The target was the HTH LytTR-type domain-containing protein from Runella sp., of which the chain shown may be a single domain.
Target sequence: MNSFVTPLLNTAFPNYLSVLGGRHKIRFDEITLIEGQRNYTLFKCIDATQILTSKSLSWYQKCLPPYLFRVHKSYFVNLTFIVAFDGETIQLANGQRVVVSRRRRSAVRRLVRLS
Starting nanobody, numbered sequentially along the chain: QVQLQESGGGLVQAGGSLRLSCAASGNTSSIYFYGWYRQAPGKEREFVAGIGSNGFINYADSVKGRFTISRDNAKNTVYLQMNSLKPEDTAVYYCAVLVRTNPLGRISRAYWGQGTQVTVSS

Predicted starting complex, target first:
């Protein structure tokens, strides 16, 4: 369903994710980091708000725009908030630092360079 | 494609104030975030304050209530008003901006200023 991106994005794709049964809306472009554990997902936003949900990180993967990119088994980062990358660790615009898994470092380096 | 010019650093006594400026020039229409960062000797560069094109503002906990970030859209300039300065605020302060370079991919590029020294004496 969400893997069929083109028609949904062209017609009515929302700019936000509805979570907690629709009680909260999180704008995709305000998320800096999505952090997962086995059964829970924590959304961290640029304004310092955090929303915890009872769904796993993999449940959200098909709902996310491509700029929310997987950099670690436990992290998606918003590529548009990267301010620095030293080859191992991303610094996000709000000061958060995220370690990139070794096998994903080349992909992140290319995305940051190609910007 | 974006150049940053920082100004306003200097020497000040504890309890004093400084105002830093960062003027952006070049292809500035795609800037969506201005940030201030600082680096003290022997420490990693740390976030101080940020302001987005949509008006959101965020501060590091260590500066909340003392520092104020603001922006003049007409001049493409961001300011950092630093009040109640402490010796621990001594650092090189850097301005950075995020620029969208790919509208479909939402990829960003960071541009950094050269930094301005702030020294707070006791």
């Amino acid at each position: 369903m969400n893997s069929f991106v083109t028609p949904l994005l062209n017609t009515a794709f929302p700019n936000y994710l509805s979570v907690l049964g629709g009680r909260h809306k999180i704008r995709f472009d305000e998320i800096t980091l999505i952090e997962g554990q086995r059964n829970y997902t924590l959304f961290k936003c640029i304004d310092a708000t955090q929303i915890l949900t009872s769904k796993s990180l993999s449940w959200y993967q098909k709902c996310l725009p491509p700029y929310l990119f997987r950099v670690h088994k436990s992290y998606f980062v918003n590529l548009t908030f990267i301010v620095a990358f030293d080859g191992e660790t991303i610094q996000l615009a709000n000061g958060q630092r995220v370690v990139v898994s070794r096998r994903r470092r080349s992909a992140v380096r290319r995305l940051v360079r190609l910007s | 494609q974006v150049q940053l010019q920082e100004s306003g650093g200097g020497l000040v006594q504890a309890g004093g104030s400084l105002r830093l400026s960062c003027a952006a020039s070049g292809n500035t229409s795609s800037i969506y975030f201005y940030g201030w960062y600082r680096q003290a000797p022997g420490k990693e560069r740390e976030f101080v304050a940020g302001i987005g094109s949509n008006g959101f503002i965020n501060y590091a906990d260590s500066v909340k209530g003392r520092f104020t970030i603001s922006r003049d859209n007409a001049k493409n300039t961001v300011y950092l008003q630093m009040n109640s300065l402490k010796p621990e605020d001594t650092a090189v302060y850097y301005c950075a901006v995020l620029v969208r370079t790919n509208p479909l991919g939402r990829i960003s590029r960071a541009y950094w200023g050269q930094g301005t020294q702030v020294t707070v004496s006791s």
No structure or effect described here was measured: a model predicted the structures, and each effect came from comparing how it scored the interfaces.

The first mutant carried F56D. Phe56, in CDR2 of the binder, had packed on the target's Ile46. The binder bearing F56D was predicted to underperform the working design by a wide margin. Asp56 could not be placed with confidence. A likely reason is charge: the substitution put a negative group where a greasy ring had met Ile46, with the target's own acidic Asp47 and Glu30 nearby. Phe56 was kept.

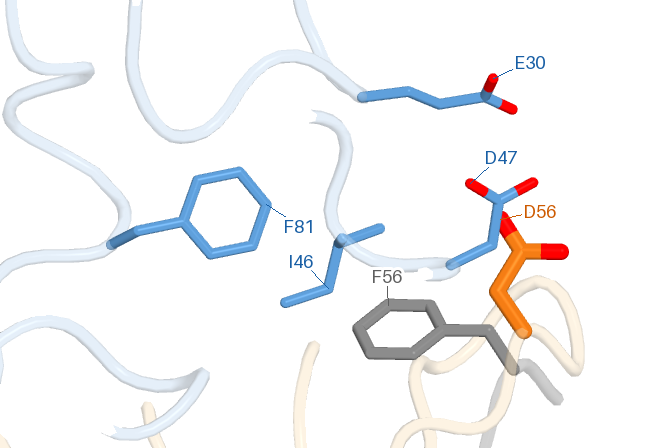
Close-up of F56D, with the old side chain in gray, the new one in orange and the target's Glu30, Ile46, Asp47 and Phe81 in blue. Throughout, dashed lines are the polar contacts of just the one model drawn; the discussion ignores those that don't recur across predictions.

The second mutant paired two CDR2 substitutions, G52L/F56T. Gly52 had made no steady contact with the target, while Phe56 had packed on Ile46. Annotation for the binder: G52L/F56T was predicted to make it bind the target better. Leu52 now packed on Ile46, and Thr56 sat against Asp47. The pair probably helped by giving Ile46 a new nonpolar partner and Asp47 a small polar one, though the two shares were not separated. Both substitutions entered the working design.

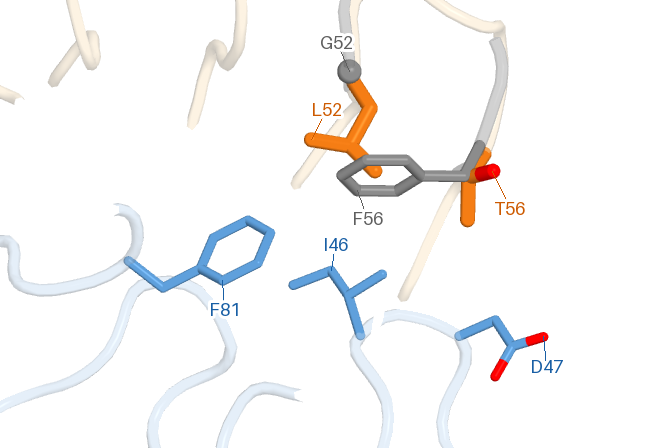
Close-up of G52L/F56T, with the target's Ile46, Asp47 and Phe81.

Next came F33L. Phe33, in CDR1, packed on the target's Ala93. The binder was changed by F33L, and what followed for predicted binding was impairment. Leu33 still met Ala93 and also touched Phe81, so the contacts alone did not account for the loss. The smaller, non-aromatic side chain may simply have filled the space less well. Phe33 stayed.

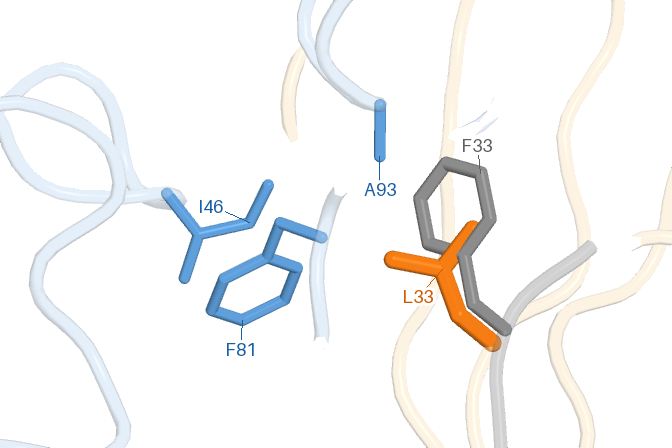
Close-up of F33L, with the target's Ile46, Phe81 and Ala93.

N58D was tried at the end of CDR2, where the side chain of Asn58 hydrogen-bonded to the backbone of the target's Ile46. The binder bearing N58D was predicted to fall far short of the working design. Asp58 had no confident placement, and the hydrogen bond was no longer seen. The two side chains are nearly the same size, so the added negative charge, close to the target's Asp47, was the likelier problem. Asn58 was retained.

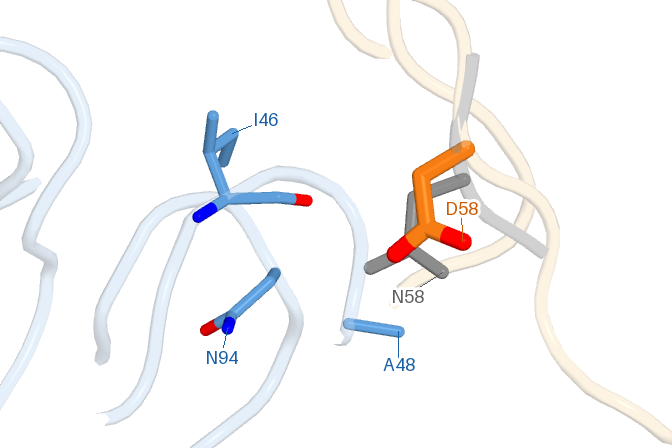
Close-up of N58D, with the target's Ile46, Ala48 and Asn94.

L98E moved the work to CDR3. Leu98 packed on the target's Phe81 and Val83, both nonpolar. Annotation for the binder: L98E was predicted to make it bind the target much worse. The model gave Glu98 no reliable position. A charged group facing two nonpolar side chains would be expected to lose their packing without gaining a partner. The working design kept Leu98.

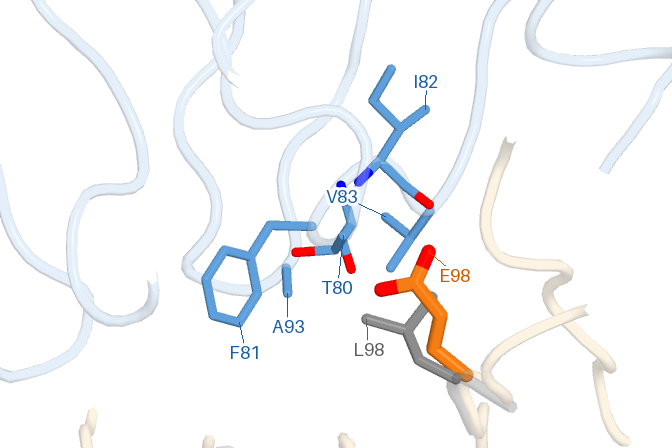
Close-up of L98E, laid onto the earlier design's pose, with the target's Thr80, Phe81, Ile82, Val83 and Ala93.

The following mutant combined F33V/T56S. Phe33 packed on Ala93 and Thr56 on Asp47. The binder was changed by F33V/T56S, and what followed for predicted binding was severe impairment. Val33 touched Phe81 instead of Ala93, and Ser56 held no steady contact. The side chain of Ser108 gained a hydrogen bond to the backbone of Leu79, which evidently did not compensate. Both new side chains were smaller, and lost packing was the probable cause, but the pair did not show which mattered more. Neither was carried forward.

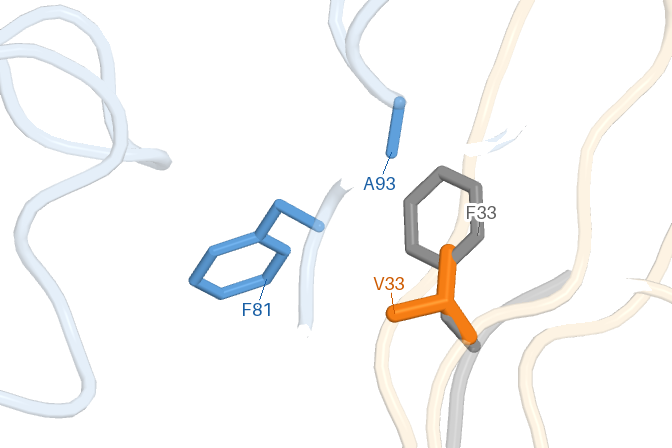
Close-up of F33V, with the target's Phe81 and Ala93.

T56K returned to CDR2 alone, at the threonine resting on Asp47. The binder bearing T56K was predicted to perform like the working design. Lys56 formed a salt bridge with the target's Glu30. Around it, Phe33 reached Ile46, Asn54 hydrogen-bonded to Glu30, and Asn58 packed on Asp47. Opposite charges suited this acidic corner, yet the contacts did not explain why so many additions brought no net gain. Thr56 remained.

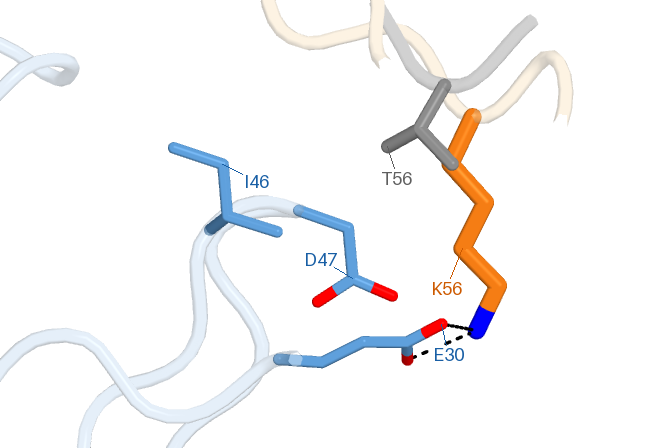
Close-up of T56K, with the target's Glu30, Ile46 and Asp47.

F33I/L98E changed CDR1 and CDR3 together, at the phenylalanine on Ala93 and the leucine on Phe81 and Val83. Annotation for the binder: F33I/L98E was predicted to make it bind the target much worse. Neither new side chain was placed with confidence. L98E alone had already given a loss of this size, so its charge in a nonpolar site was probably sufficient; what F33I added remained unknown. The working design was unchanged.

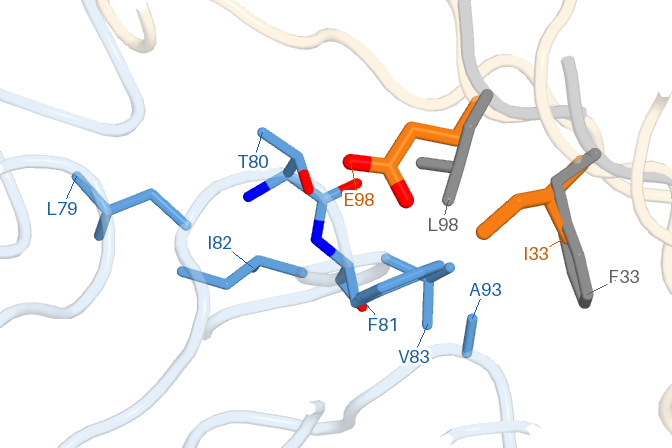
Close-up of F33I/L98E, laid onto the earlier design's pose, with the target's Leu79, Thr80, Phe81, Ile82, Val83 and Ala93.

G105L was introduced in CDR3, where Gly105 had only grazed the target's Tyr67. The binder was changed by G105L, and what followed for predicted binding was enhancement. Leu105 itself made no steady contact with the target. Elsewhere, the side chain of Arg45 gained a hydrogen bond to Gln91, while that of Ser108 lost one to the backbone of Thr80. These contacts did not clearly explain the gain; leucine is less flexible than glycine, and a steadier loop was one possibility. G105L joined G52L and F56T in the working design.

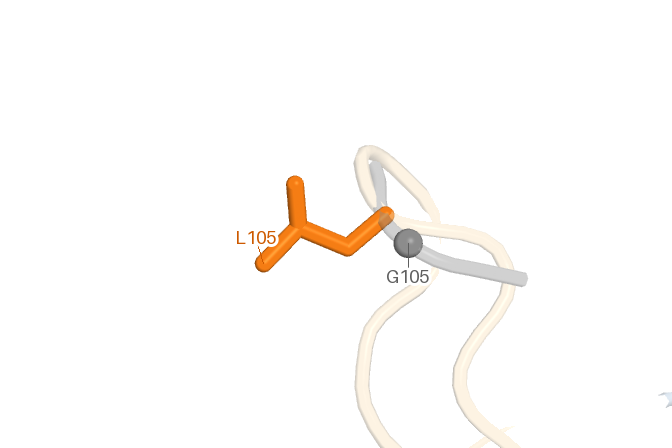
Close-up of G105L, where no target residue lies close enough to be drawn.

I57T/N58D altered neighbors in CDR2. Ile57 had no steady target contact, and Asn58 now touched Ile46, Ala48 and Asn94 only lightly. The binder bearing I57T/N58D was predicted to underperform the working design. Thr57 also lacked a steady contact, and Asp58 kept the same light touches. The backbone of Arg45 gained a hydrogen bond to Gln91, but Leu52 lost its packing on Phe81. Negative charge near Asp47 again offered a plausible reason, without excluding a part for I57T. Both were dropped.

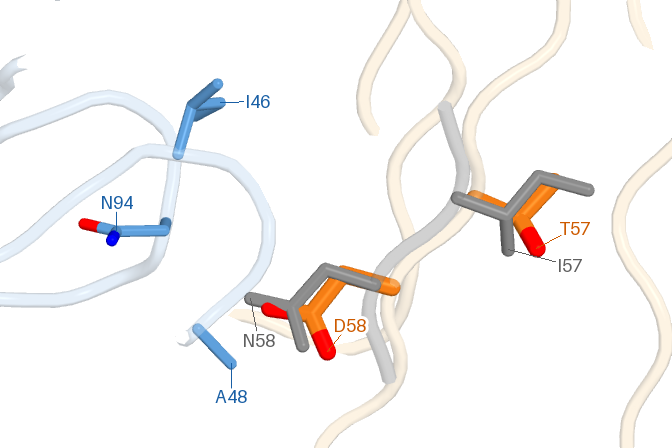
Close-up of I57T/N58D, with the target's Ile46, Ala48 and Asn94.

L98H tested a polar ring in place of the leucine on Phe81 and Val83. Annotation for the binder: L98H was predicted to make it bind the target much worse. His98 found no confident position. Its polarity probably suited the nonpolar pair poorly, despite a fair size. Leu98 was kept again.

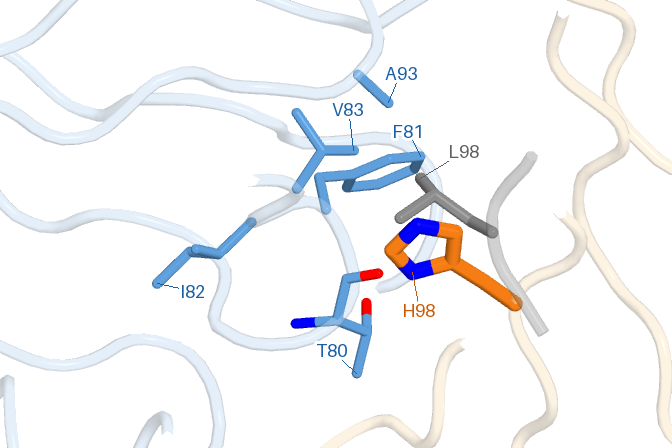
Close-up of L98H, with the target's Thr80, Phe81, Ile82, Val83 and Ala93.

Y32N followed in CDR1. The side chain of Tyr32 hydrogen-bonded to the backbone of Thr80 and packed on that residue. The binder was changed by Y32N, and what followed for predicted binding was impairment. Asn32 made no steady contact. Ile107 picked up packing on Leu79, and the side chain of Ser108 a hydrogen bond to the backbone of Thr80, but the backbone of Ser108 lost its bond to Ser115. Asparagine is polar but much smaller, and was probably too short to replace tyrosine. Tyr32 stayed.

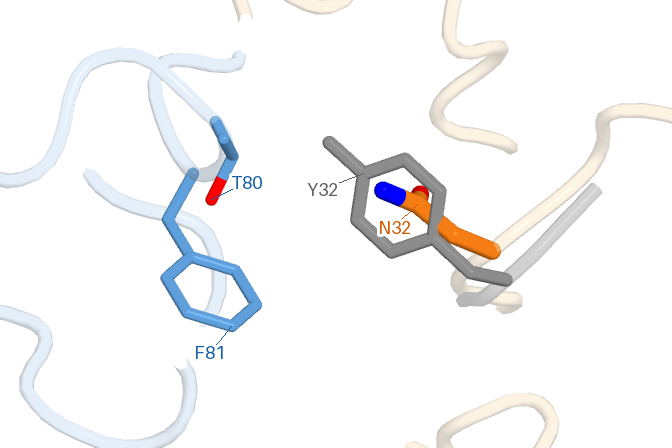
Close-up of Y32N, with the target's Thr80 and Phe81.

L98R placed a long, positively charged side chain at the same CDR3 leucine, still packed on Phe81 and Val83. The binder bearing L98R was predicted to fall far below the working design. The binder settled in a different pose, with Arg98 only brushing Thr80 and Ser115. Charge was again a poor match for the nonpolar surface that Leu98 had covered. The substitution was discarded.

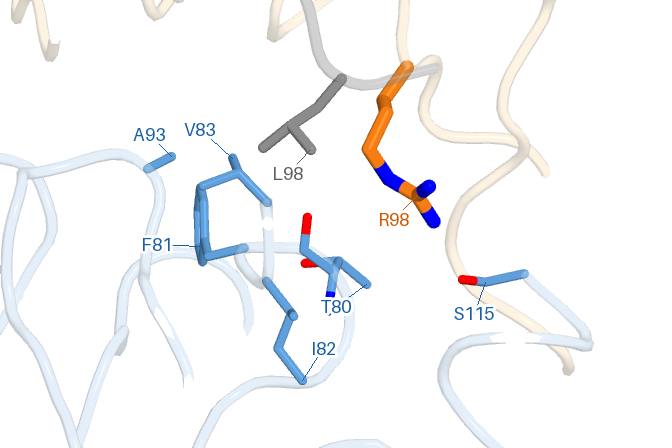
Close-up of L98R, with the target's Thr80, Phe81, Ile82, Val83, Ala93 and Ser115.

N58D/A110V joined CDR2 to the end of CDR3. Asn58 lightly touched Ile46, Ala48 and Asn94; Ala110 packed on Val83. Annotation for the binder: N58D/A110V was predicted to make it bind the target much worse. Val110 still packed on Val83, Asp58 lost its touch on Ala48, and the side chain of Arg45 lost its hydrogen bond to Gln91. The charge of Asp58 may have contributed, as may the extra bulk of Val110, but the pair left their shares unresolved. Neither was kept.

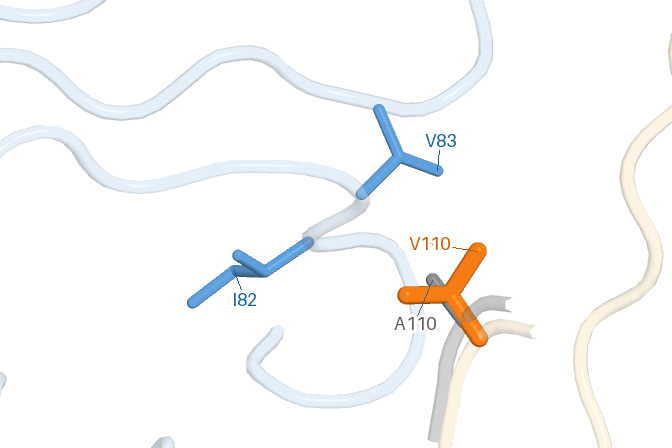
Close-up of A110V, with the target's Ile82 and Val83.

N58D/T101I kept the CDR2 change and added one in CDR3, where Thr101 had slightly touched Ser115. The binder was changed by N58D/T101I, and what followed for predicted binding was impairment. Asp58 retained its light contacts with Ile46, Ala48 and Asn94, while Ile101 had no steady one. Arg45 exchanged its side-chain hydrogen bond to Gln91 for one from its backbone. The acidic charge remained a reasonable suspect, though T101I could not be cleared. The working design stood.

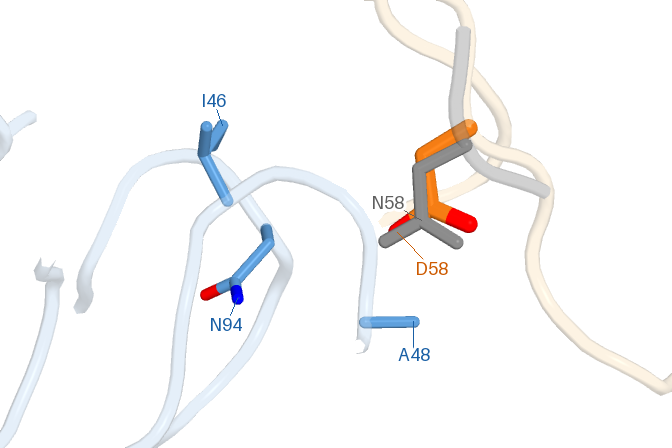
Close-up of N58D, with the target's Ile46, Ala48 and Asn94.

T56H/A110N changed the threonine on Asp47 and the alanine on Val83. The binder bearing T56H/A110N was predicted to underperform the working design heavily. His56 still packed on Asp47. Asn110 packed on Val83 and the target's Asn2, and also formed a backbone-to-backbone hydrogen bond with Asn2. Tyr37 gained packing on Val83, and Arg45 again swapped its side-chain bond to Gln91 for a backbone one. A polar side chain against Val83 may have been unfavorable, but the added contacts did not explain so large a loss. Both were rejected.

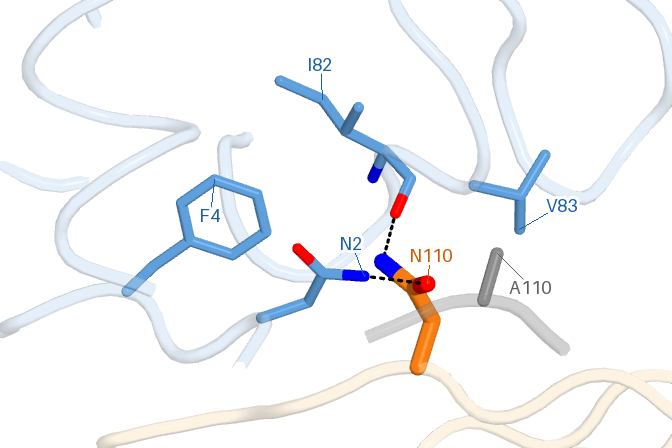
Close-up of A110N, with the target's Asn2, Phe4, Ile82 and Val83.

I107Q/R109H altered two CDR3 residues that both packed on Ser115. Annotation for the binder: I107Q/R109H was predicted to make it bind the target no differently. Gln107 and His109 both still packed on Ser115, and the side chain of His109 added a hydrogen bond to its backbone, while Ser108 lost its packing on Thr80. Small, polar Ser115 probably accepted either set of side chains. The working design was left as it was.

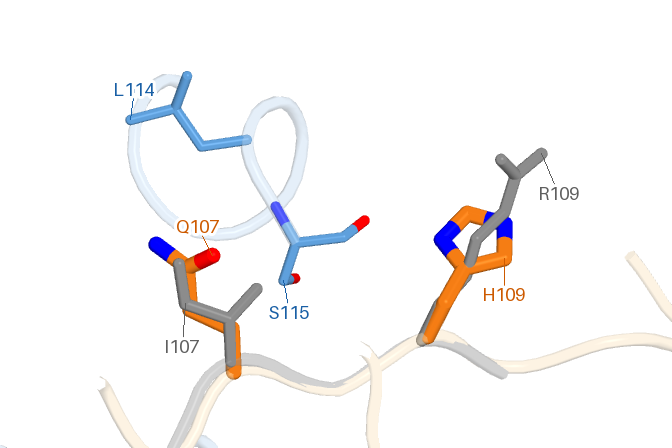
Close-up of I107Q/R109H, with the target's Leu114 and Ser115.

The overall best was therefore the design carrying G52L, F56T and G105L, predicted to be far better than the starting nanobody.
Final binder sequence: QVQLQESGGGLVQAGGSLRLSCAASGNTSSIYFYGWYRQAPGKEREFVAGILSNGTINYADSVKGRFTISRDNAKNTVYLQMNSLKPEDTAVYYCAVLVRTNPLLRISRAYWGQGTQVTVSS

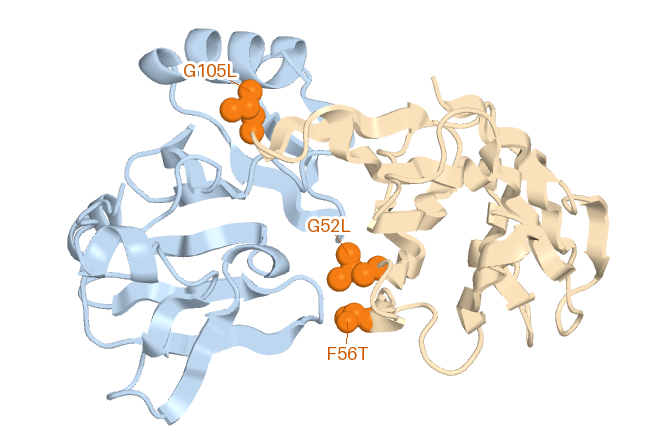
The whole final complex, with the target in pale blue, the binder in pale orange and the side chains that differ from the start as orange spheres.

Taken together, the predictions favored a nonpolar side chain at position 98, against the target's Phe81 and Val83. Leucine served there; glutamate, histidine and arginine each brought a large predicted loss. Position 33 favored phenylalanine beside Ala93: leucine alone was worse, and valine and isoleucine appeared only in losing pairs. Position 32 favored tyrosine, which combined packing with a hydrogen bond at Thr80.

In CDR2, leucine at 52 and threonine at 56 improved the prediction together, covering Ile46 and Asp47. Position 56 also accepted lysine, but aspartate, tried in the starting design, was strongly disfavored; serine and histidine were tested only in losing pairs. Asparagine was preferred at 58. Aspartate there did badly alone and in every pair, which argues against adding negative charge near Asp47.

In CDR3, leucine at 105 helped without a clear contact to explain it. Alanine at 110 looked the safest choice beside Val83, though valine and asparagine were never tested alone. Positions 107 and 109 tolerated a joint change against Ser115. The framework contacts, including the salt bridge from Glu44 to the target's Arg97 and the packing of Phe47 on Ala93, Asn94 and Gly95, were never altered, so their importance remains an expectation.